# Reading a nanobody interface on a Bacillales glyoxalase

The surface this nanobody covered on its target, a glyoxalase from Bacillales, was mostly helical. Two stretches of helix and the loops that follow them presented a mix of acidic, polar and hydrophobic side chains. Plausible as they may look, the structures and binding effects described here were all computed, and none was measured.

Target sequence: MELKHINLTVDNIGETREFLQTYFDFTLKTEAGKNPEVLLGKDGFILTLMQGKDVSYPKTFHIGFPQKSKEDVDNIHTSLKVAGYKVPDPKVTPHGYTFYIKAPGNFMIEVLAFI

Starting binder: EVQLVESGGGLVQPGGSLRLSCAASGFTISDYEMHWVRQAPGKGLEWIGRILRSGTTEYAPSLKSLVTISRDNSKNTLYLQMNSLRAEDTATYYCVRIGADPSGRRQIHWGQGTTVTVSS

Modelled complex:
Amino acid sequence: MELKHINLTVDNIGETREFLQTYFDFTLKTEAGKNPEVLLGKDGFILTLMQGKDVSYPKTFHIGFPQKSKEDVDNIHTSLKVAGYKVPDPKVTPHGYTFYIKAPGNFMIEVLAFI
Amino acid sequence: EVQLVESGGGLVQPGGSLRLSCAASGFTISDYEMHWVRQAPGKGLEWIGRILRSGTTEYAPSLKSLVTISRDNSKNTLYLQMNSLRAEDTATYYCVRIGADPSGRRQIHWGQGTTVTVSS
């Protein structure tokens, strides 16, 4: 059994979708402007974005994107920083080299490399 | 080959206006999130704003009332309109493409920049 699908409710589908396409390698499978929009990640993972209002998430809720190396983590971090996102520098934690960013949909994303 | 060429910089008086252009080649500009970024002499990079693939724009809060980003897809060109220019707007202005190319590699493509000097 594999986890292959998550739905995230957001109040800004288009902006969240473009963010995931630009920085996290998603492709849009539905037409733009649909509710929900269907995104495909690598290996066929299905992310749906559903329209909500005043959406917030618990402070510890996040989705993660493991990378193969510290360099890959740094490359994503640099792209986000140049794009004007407020991203803390990556830090070594017990489970890896990690940083977090809040997506336009108000959920947190963890970008990490296991060490 | 992806190329970004900025133009329209120069000397301008305080209170003046200027429009910068960024001619894109090697890709279709409306297929990518495009950014304007500037660097004042001796300072770090400052993000100005972006235009999404949808055409929606976003700006740094401190610049929101002073700048406008647009594009002309028929000319494959990105624009930055700047108004009410101040000495602190003196910088090199860069056009930047951020995102995955068709091969899936995330890349940052920079233009060479165009210099704006605001001086009386």

Residues are numbered sequentially along each chain, without an antibody numbering scheme. Each variant was built on the best design so far, the incumbent, and ranked against it.

## Variant 1: E33A

In the binder's CDR1, E33 formed a hydrogen bond with target Y23, and E33A cut it back to a methyl group. The predicted binding call was a large loss, so the starting design remained the incumbent.

The variant could not be placed reliably on the target. Alanine's side chain cannot accept a hydrogen bond, which suggests that the link to the tyrosine mattered.

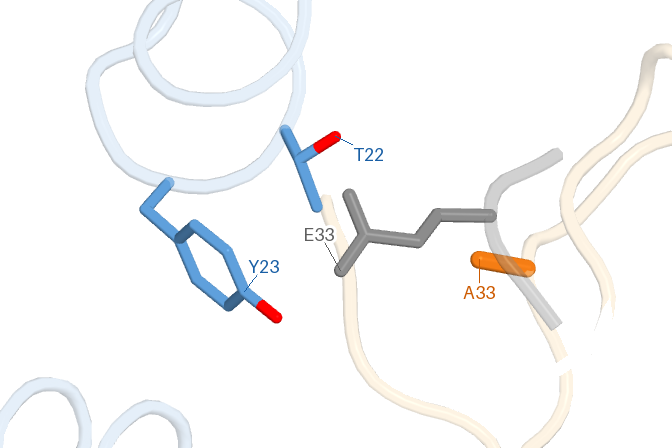
E33A near target T22 and Y23, with the old side chain in gray, the new one in orange and target residues in blue. Only one of the repeated predictions is pictured each time, with dashes for its possible hydrogen bonds; the discussion ignores those that don't recur across predictions.

## Variant 2: L52Y

Binder L52, in CDR2, rested against target E18 and was replaced by tyrosine. With L52Y present, the binder's hold was predicted to tighten, and this variant became the incumbent.

Y52 still lay against target E18. Next door, binder R53 gained a salt bridge to that glutamate and a hydrogen bond to target T22, although some contacts elsewhere were lost. The broad ring may have offered a better packing surface and helped settle the loop.

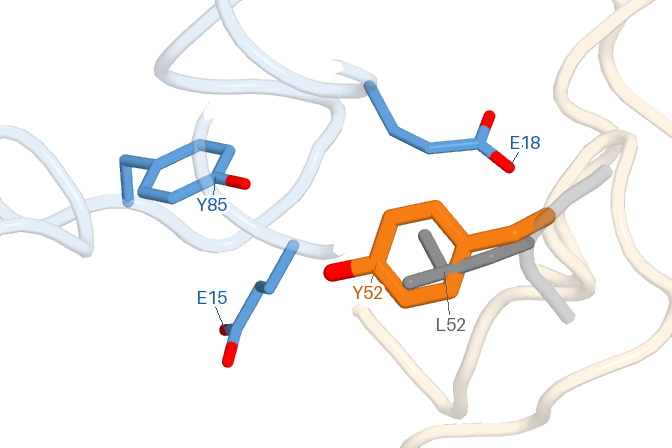
L52Y with target E15, E18 and Y85.

## Variant 3: A100P

A100P put proline into the binder's CDR3, where alanine had only grazed target T22 and D25. Its computed effect on binding was neutral, and the incumbent stayed.

P100 leaned on target T22, and binder S54 regained a hydrogen bond to target E18. Proline restricts the backbone and adds a little nonpolar surface, but here that apparently brought no net benefit.

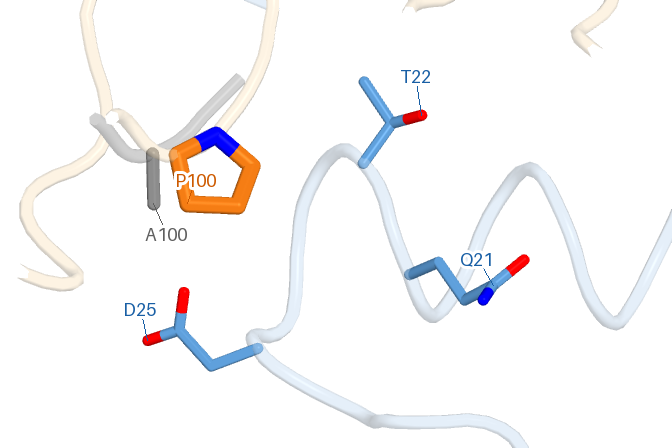
A100P with target Q21, T22 and D25.

## Variant 4: E33A

E33A was next made in the L52Y background. There, binder E33 hydrogen-bonded to target T22 and Y23 and packed against the threonine, while sitting near the like charge of target E18. The prediction placed the variant far below the incumbent.

A33 made no lasting contact, and binder R53 lost its salt bridge to target E18 and its hydrogen bond to target T22. The hydrogen bonds of binder E33 seemed to be worth more than any relief from charge repulsion.

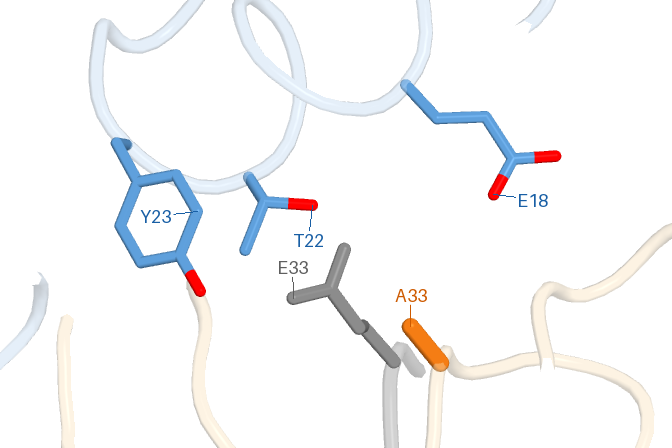
E33A with target E18, T22 and Y23.

## Variant 5: E33W

E33W exchanged the same binder glutamate, the partner of target T22 and Y23, for tryptophan. Introducing it sharply decreased predicted affinity, and E33 was kept.

No trustworthy bound arrangement emerged. An indole ring is much bulkier than a carboxylate and lacks its acceptor oxygens, so both crowding and lost hydrogen bonds may have contributed.

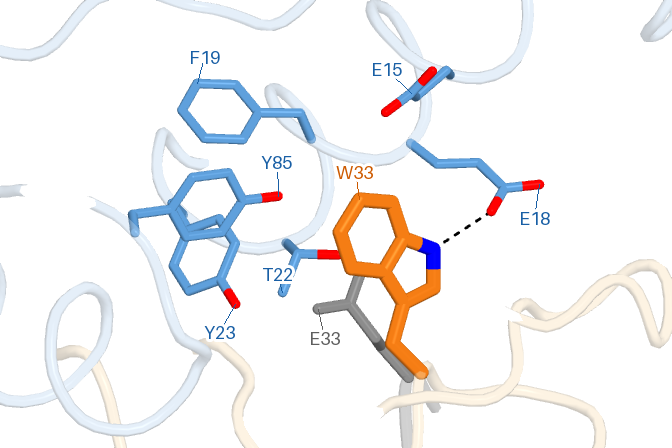
E33W with target E15, E18, F19, T22, Y23 and Y85.

## Variant 6: G99L/I108L

G99L/I108L placed two leucines in the binder's CDR3. G99 had brushed target T22, while I108 had packed against target T78 and S79. Once both were replaced, the binder was expected to grip about as tightly as the incumbent, and neither change was carried forward.

L99 found no stable partner, and L108 lay against target S79 and V82. Leucine plausibly stood in for the similarly sized isoleucine, although the paired replacements could have masked each other's effects.

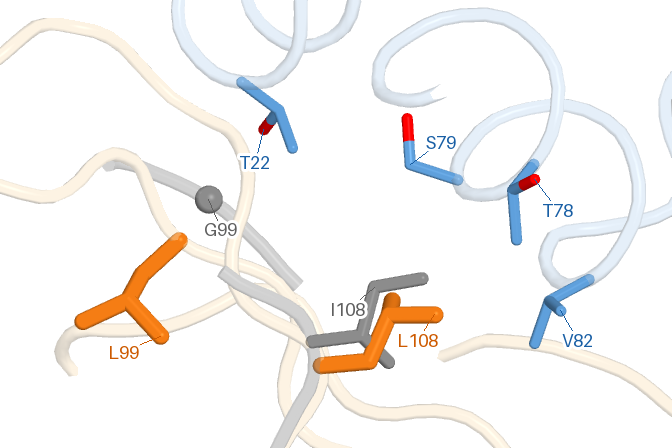
G99L/I108L with target T22, T78, S79 and V82.

## Variant 7: E33T

E33T put a short polar side chain where binder E33 had hydrogen-bonded to target T22 and Y23. The computed binding call was a heavy loss, leaving the incumbent in place.

T33 only skimmed target E18, and binder R53 and S54 both lost contacts. Threonine can form hydrogen bonds but probably could not reach the glutamate's partners. Together with alanine and tryptophan, it pointed to a need for both length and suitable polar atoms.

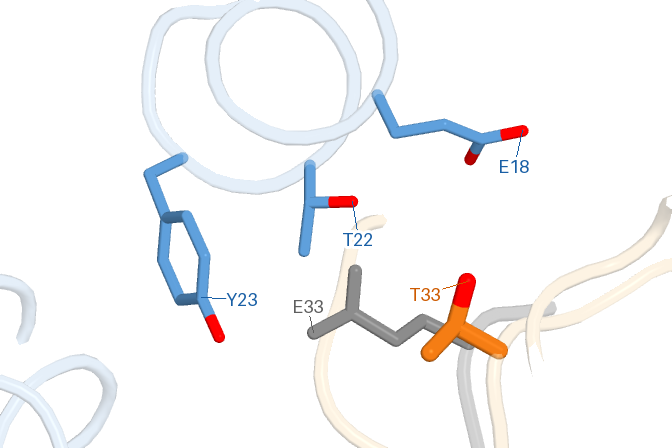
E33T with target E18, T22 and Y23.

## Variant 8: Y52N/S54H

Y52N/S54H changed two binder CDR2 residues that met target E18, Y52 through packing and S54 through a backbone hydrogen bond. With this pair present, the modelled hold loosened greatly, and the pair was dropped.

H54 hydrogen-bonded to target R17 and E18, but N52 hardly reached the glutamate. Binder R53 lost its packing and backbone hydrogen bond there, along with its bond to target T22. The new polar contacts apparently failed to offset a disturbed loop, though neither replacement could be blamed alone.

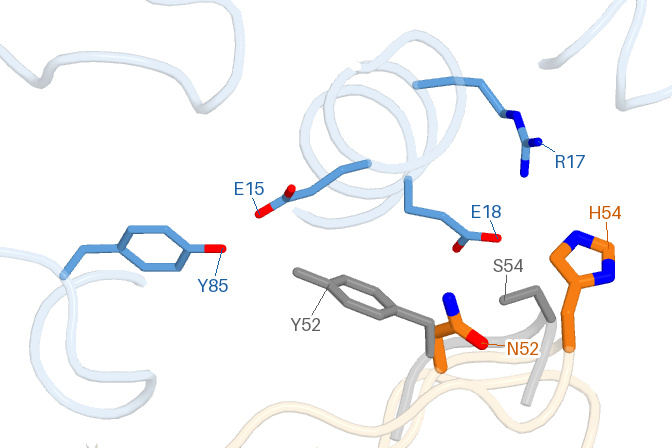
Y52N/S54H with target E15, R17, E18 and Y85.

## Variant 9: I98F

Binder I98, in CDR3, nestled against target T22, Y23 and A83. I98F was evaluated for its effect on binding, and the prediction was unfavorable, so isoleucine stayed.

F98 kept contact with target Y23 and A83 and reached S79 and V82, but left T22. Binder R53 also lost its bond to target T22, and binder I108 came away from target T78. The larger ring may have made room for itself at its neighbors' expense.

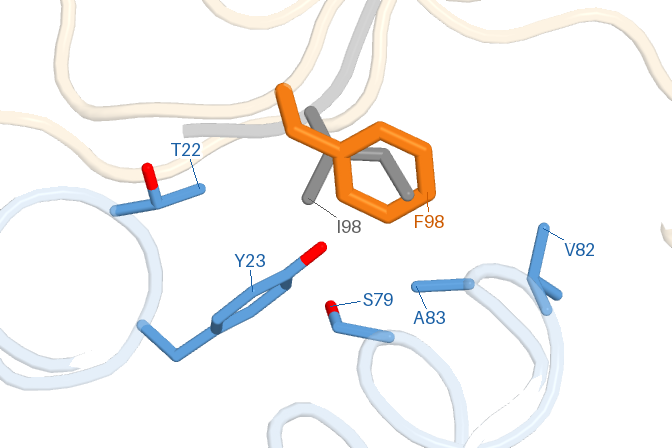
I98F with target T22, Y23, S79, V82 and A83.

## Variant 10: I108S

I108S replaced the binder isoleucine lying on target T78 and S79 with a small, polar serine. The computed ranking put it far below the incumbent.

The complex was too uncertain for its contacts to be read. A reasonable inference is that this incumbent depended on the isoleucine's nonpolar bulk to seat CDR3 against the helix.

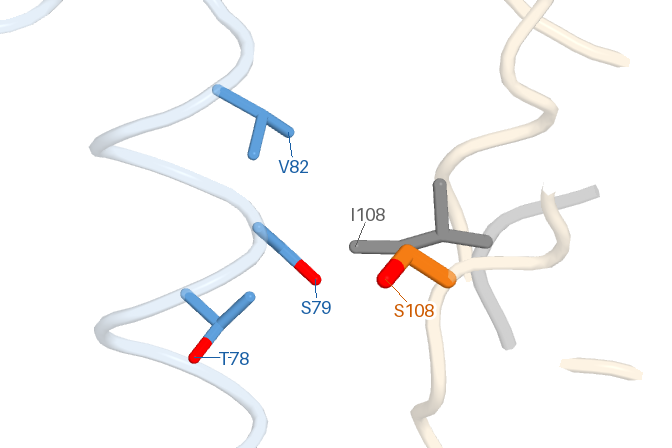
I108S with target T78, S79 and V82.

## Variant 11: H35Y

Binder H35, in CDR1, sat against target A83 and was replaced by tyrosine. Introducing H35Y greatly reduced the expected affinity, and histidine was retained.

The binder found no dependable position on the target, so contacts could not explain the result. The longer tyrosine may simply not have fitted.

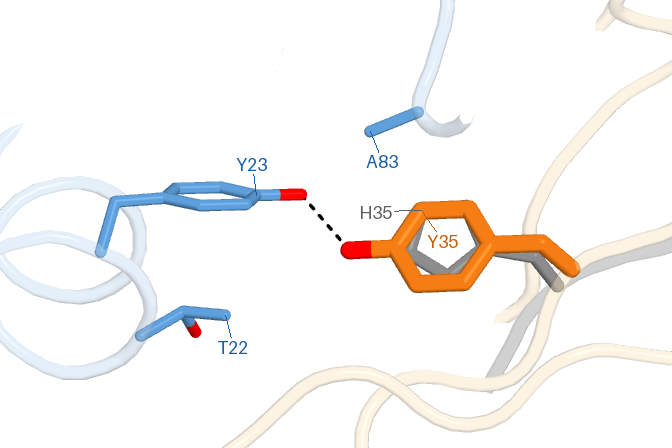
H35Y with target T22, Y23 and A83.

## Variant 12: R50S

R50S shortened a binder CDR2 arginine that hydrogen-bonded to the backbone of target A83 and both bonded to and packed against target Y85. Once it was made, the predicted grip was far looser than the incumbent's.

S50 made only glancing contact with target A83, and binder Y52 and R53 lost their packing on target E18. Arginine's reach and hydrogen-bond donors probably anchored CDR2 in a way serine could not.

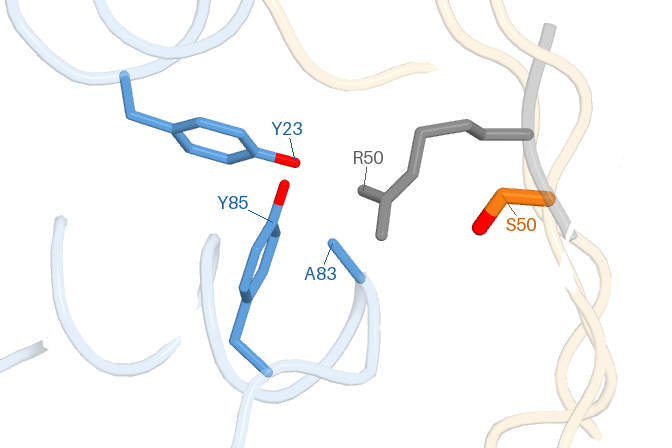
R50S with target Y23, A83 and Y85.

## Variant 13: I108T

I108T kept a branched side chain where binder I108 met target T78 and S79, but made it smaller and more polar. The modelled binding call was a large loss, and the incumbent stood.

T108 hydrogen-bonded to target S79 but no longer packed on the helix, and binder R53 lost its packing against target E18. In this background, a hydrogen bond seemed a poor trade for nonpolar contact.

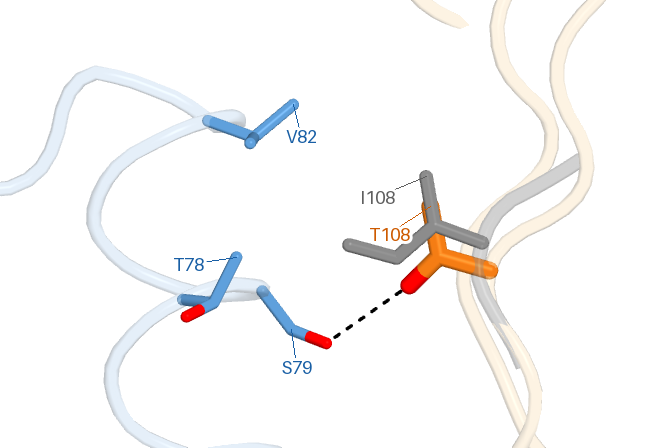
I108T with target T78, S79 and V82.

## Variant 14: R106N

Binder R106, in CDR3, formed a salt bridge with target D25, lay against target Y23 and hydrogen-bonded to the backbone of target T22. With R106N present, the hold was predicted to stay about the same, so the incumbent was unchanged.

N106 bonded to the backbone of target Y23 and touched target I76, while binder I98 shifted from target T22 and Y23 toward S79 and V82. The salt bridge looked dispensable, perhaps because these contacts compensated.

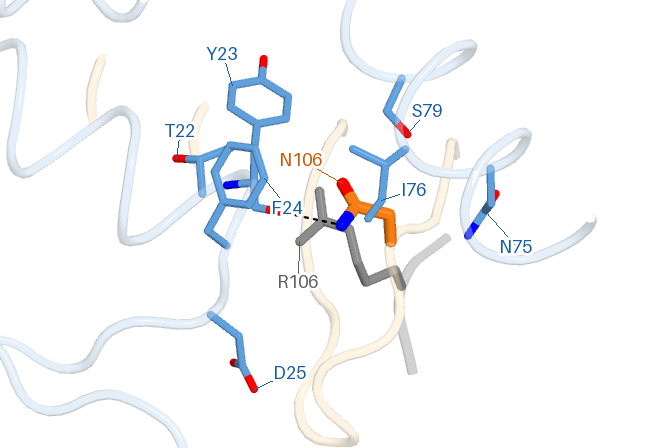
R106N with target residues including T22, Y23, D25 and I76.

## Variant 15: I108F

I108F put an aromatic ring in place of the binder isoleucine that rested on target T78 and S79. Its predicted effect on binding was strongly unfavorable, and it was set aside.

F108 touched the same residues, so the local contacts did not explain the drop. Over in CDR2, binder R53 and S54 lost contacts with target E18, hinting that the ring altered how the whole binder sat.

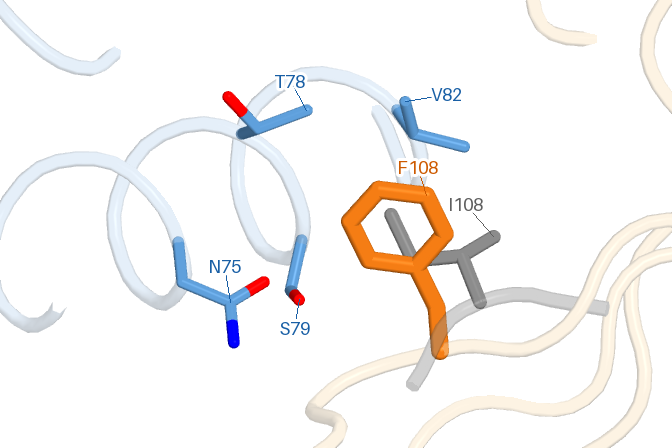
I108F with target N75, T78, S79 and V82.

## Variant 16: R106V

R106V exchanged the binder arginine that engaged target T22, Y23 and D25 for a compact, nonpolar valine. The prediction ranked it above the incumbent, and it was carried forward alongside L52Y.

V106 kept the packing on target Y23 and made a backbone hydrogen bond to target N75. Binder R105 gained a salt bridge with target D72 and packed against N75, while binder A100 settled on target D25. Valine's branched shape may have favored a loop conformation that brought its neighbors into play, which asparagine had not done.

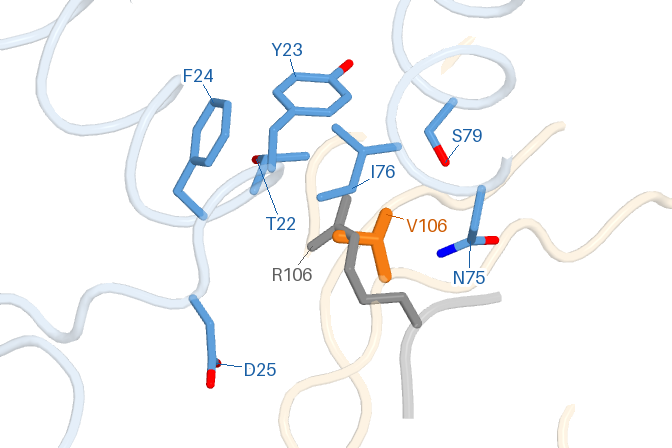
R106V with target residues including T22, Y23, D25 and N75.

## Variant 17: E58R/A100P

E58R/A100P altered two binder loops. In CDR2, E58 had sat near the like charge of target E15, and in CDR3, A100 had rested on target D25. Introducing the pair increased predicted affinity, making this variant the incumbent.

R58 formed a salt bridge with target E15, P100 packed against target T22 and D25, and binder V106 gained contact with target S79. Turning repulsion into attraction is an appealing explanation, since A100P alone had been neutral. That comparison predated R106V, however, so the credit belonged to the pair.

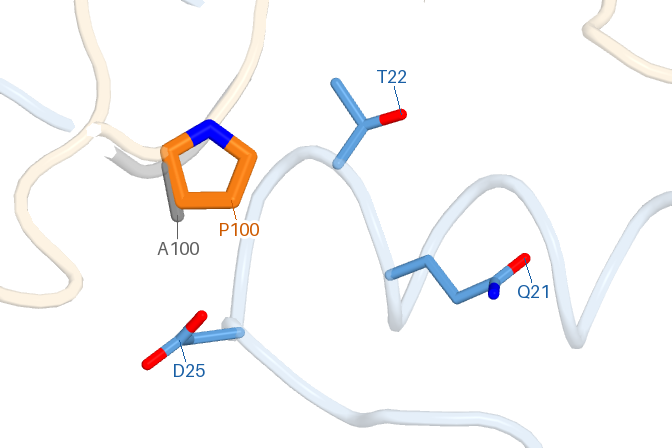
A100P with target Q21, T22 and D25.

## Variant 18: I108T

I108T was made on the updated incumbent, where binder I108 still lay against target T78 and S79. Once it was in place, the binder was expected to grip about as tightly as before, and isoleucine was kept.

T108 scarcely met target S79. Binder V106 gained packing on target N75 and I76, while binder R105 lost a salt bridge to target E71. The same replacement had been very costly earlier, so the intervening changes may have reduced the interface's dependence on this position.

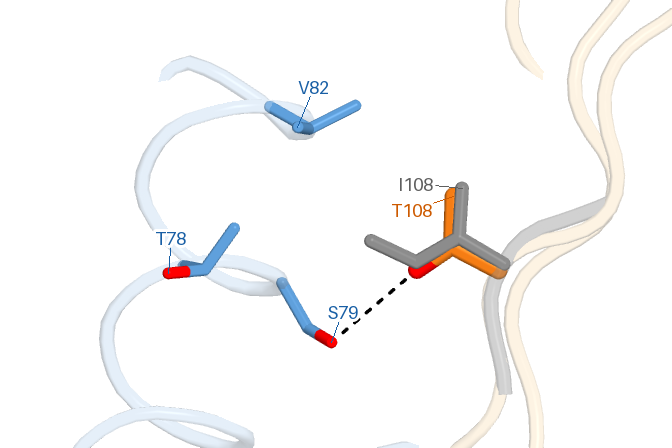
I108T with target T78, S79 and V82.

## The resulting design: L52Y/E58R/A100P/R106V

The best design overall was variant 17. It ranked far above the start in predicted binding, and its interface was modelled with confidence.

Final binder: EVQLVESGGGLVQPGGSLRLSCAASGFTISDYEMHWVRQAPGKGLEWIGRIYRSGTTRYAPSLKSLVTISRDNSKNTLYLQMNSLRAEDTATYYCVRIGPDPSGRVQIHWGQGTTVTVSS

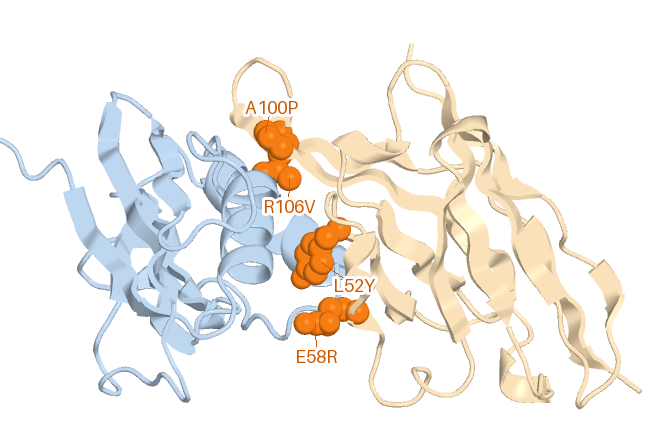
The whole final complex, with the target in pale blue, the binder in pale orange and the side chains that differ from the start as orange spheres.

## What this target wants from a binder

The predictions favored a polar core with enough reach: binder E33 bonding to target T22 and Y23, and binder R50 bonding to target Y85 and the A83 backbone. Nearby, binder H35 and I98 were preferred to the larger aromatics tried. The binder's framework residues W47 and W110 covered target V82 to G84, though they were never varied.

Along the target's acidic E15 and E18, the favored binder had tyrosine at 52, which in the final model packed on both and hydrogen-bonded to E15, with arginines at 53 and 58 forming salt bridges. R58 was assessed only together with P100. In CDR3, the predictions preferred valine at 106, with binder R105 meeting target E71 and D72. A medium-sized aliphatic residue was the safest choice at binder position 108, where threonine was tolerated only in the best design.

The predictions argued against shortening binder E33 or R50, putting serine at 108, or placing large aromatic rings at 33, 35, 98 or 108. They favored side chains that suited their own site while leaving the contacts between CDR2 and target E18 largely intact.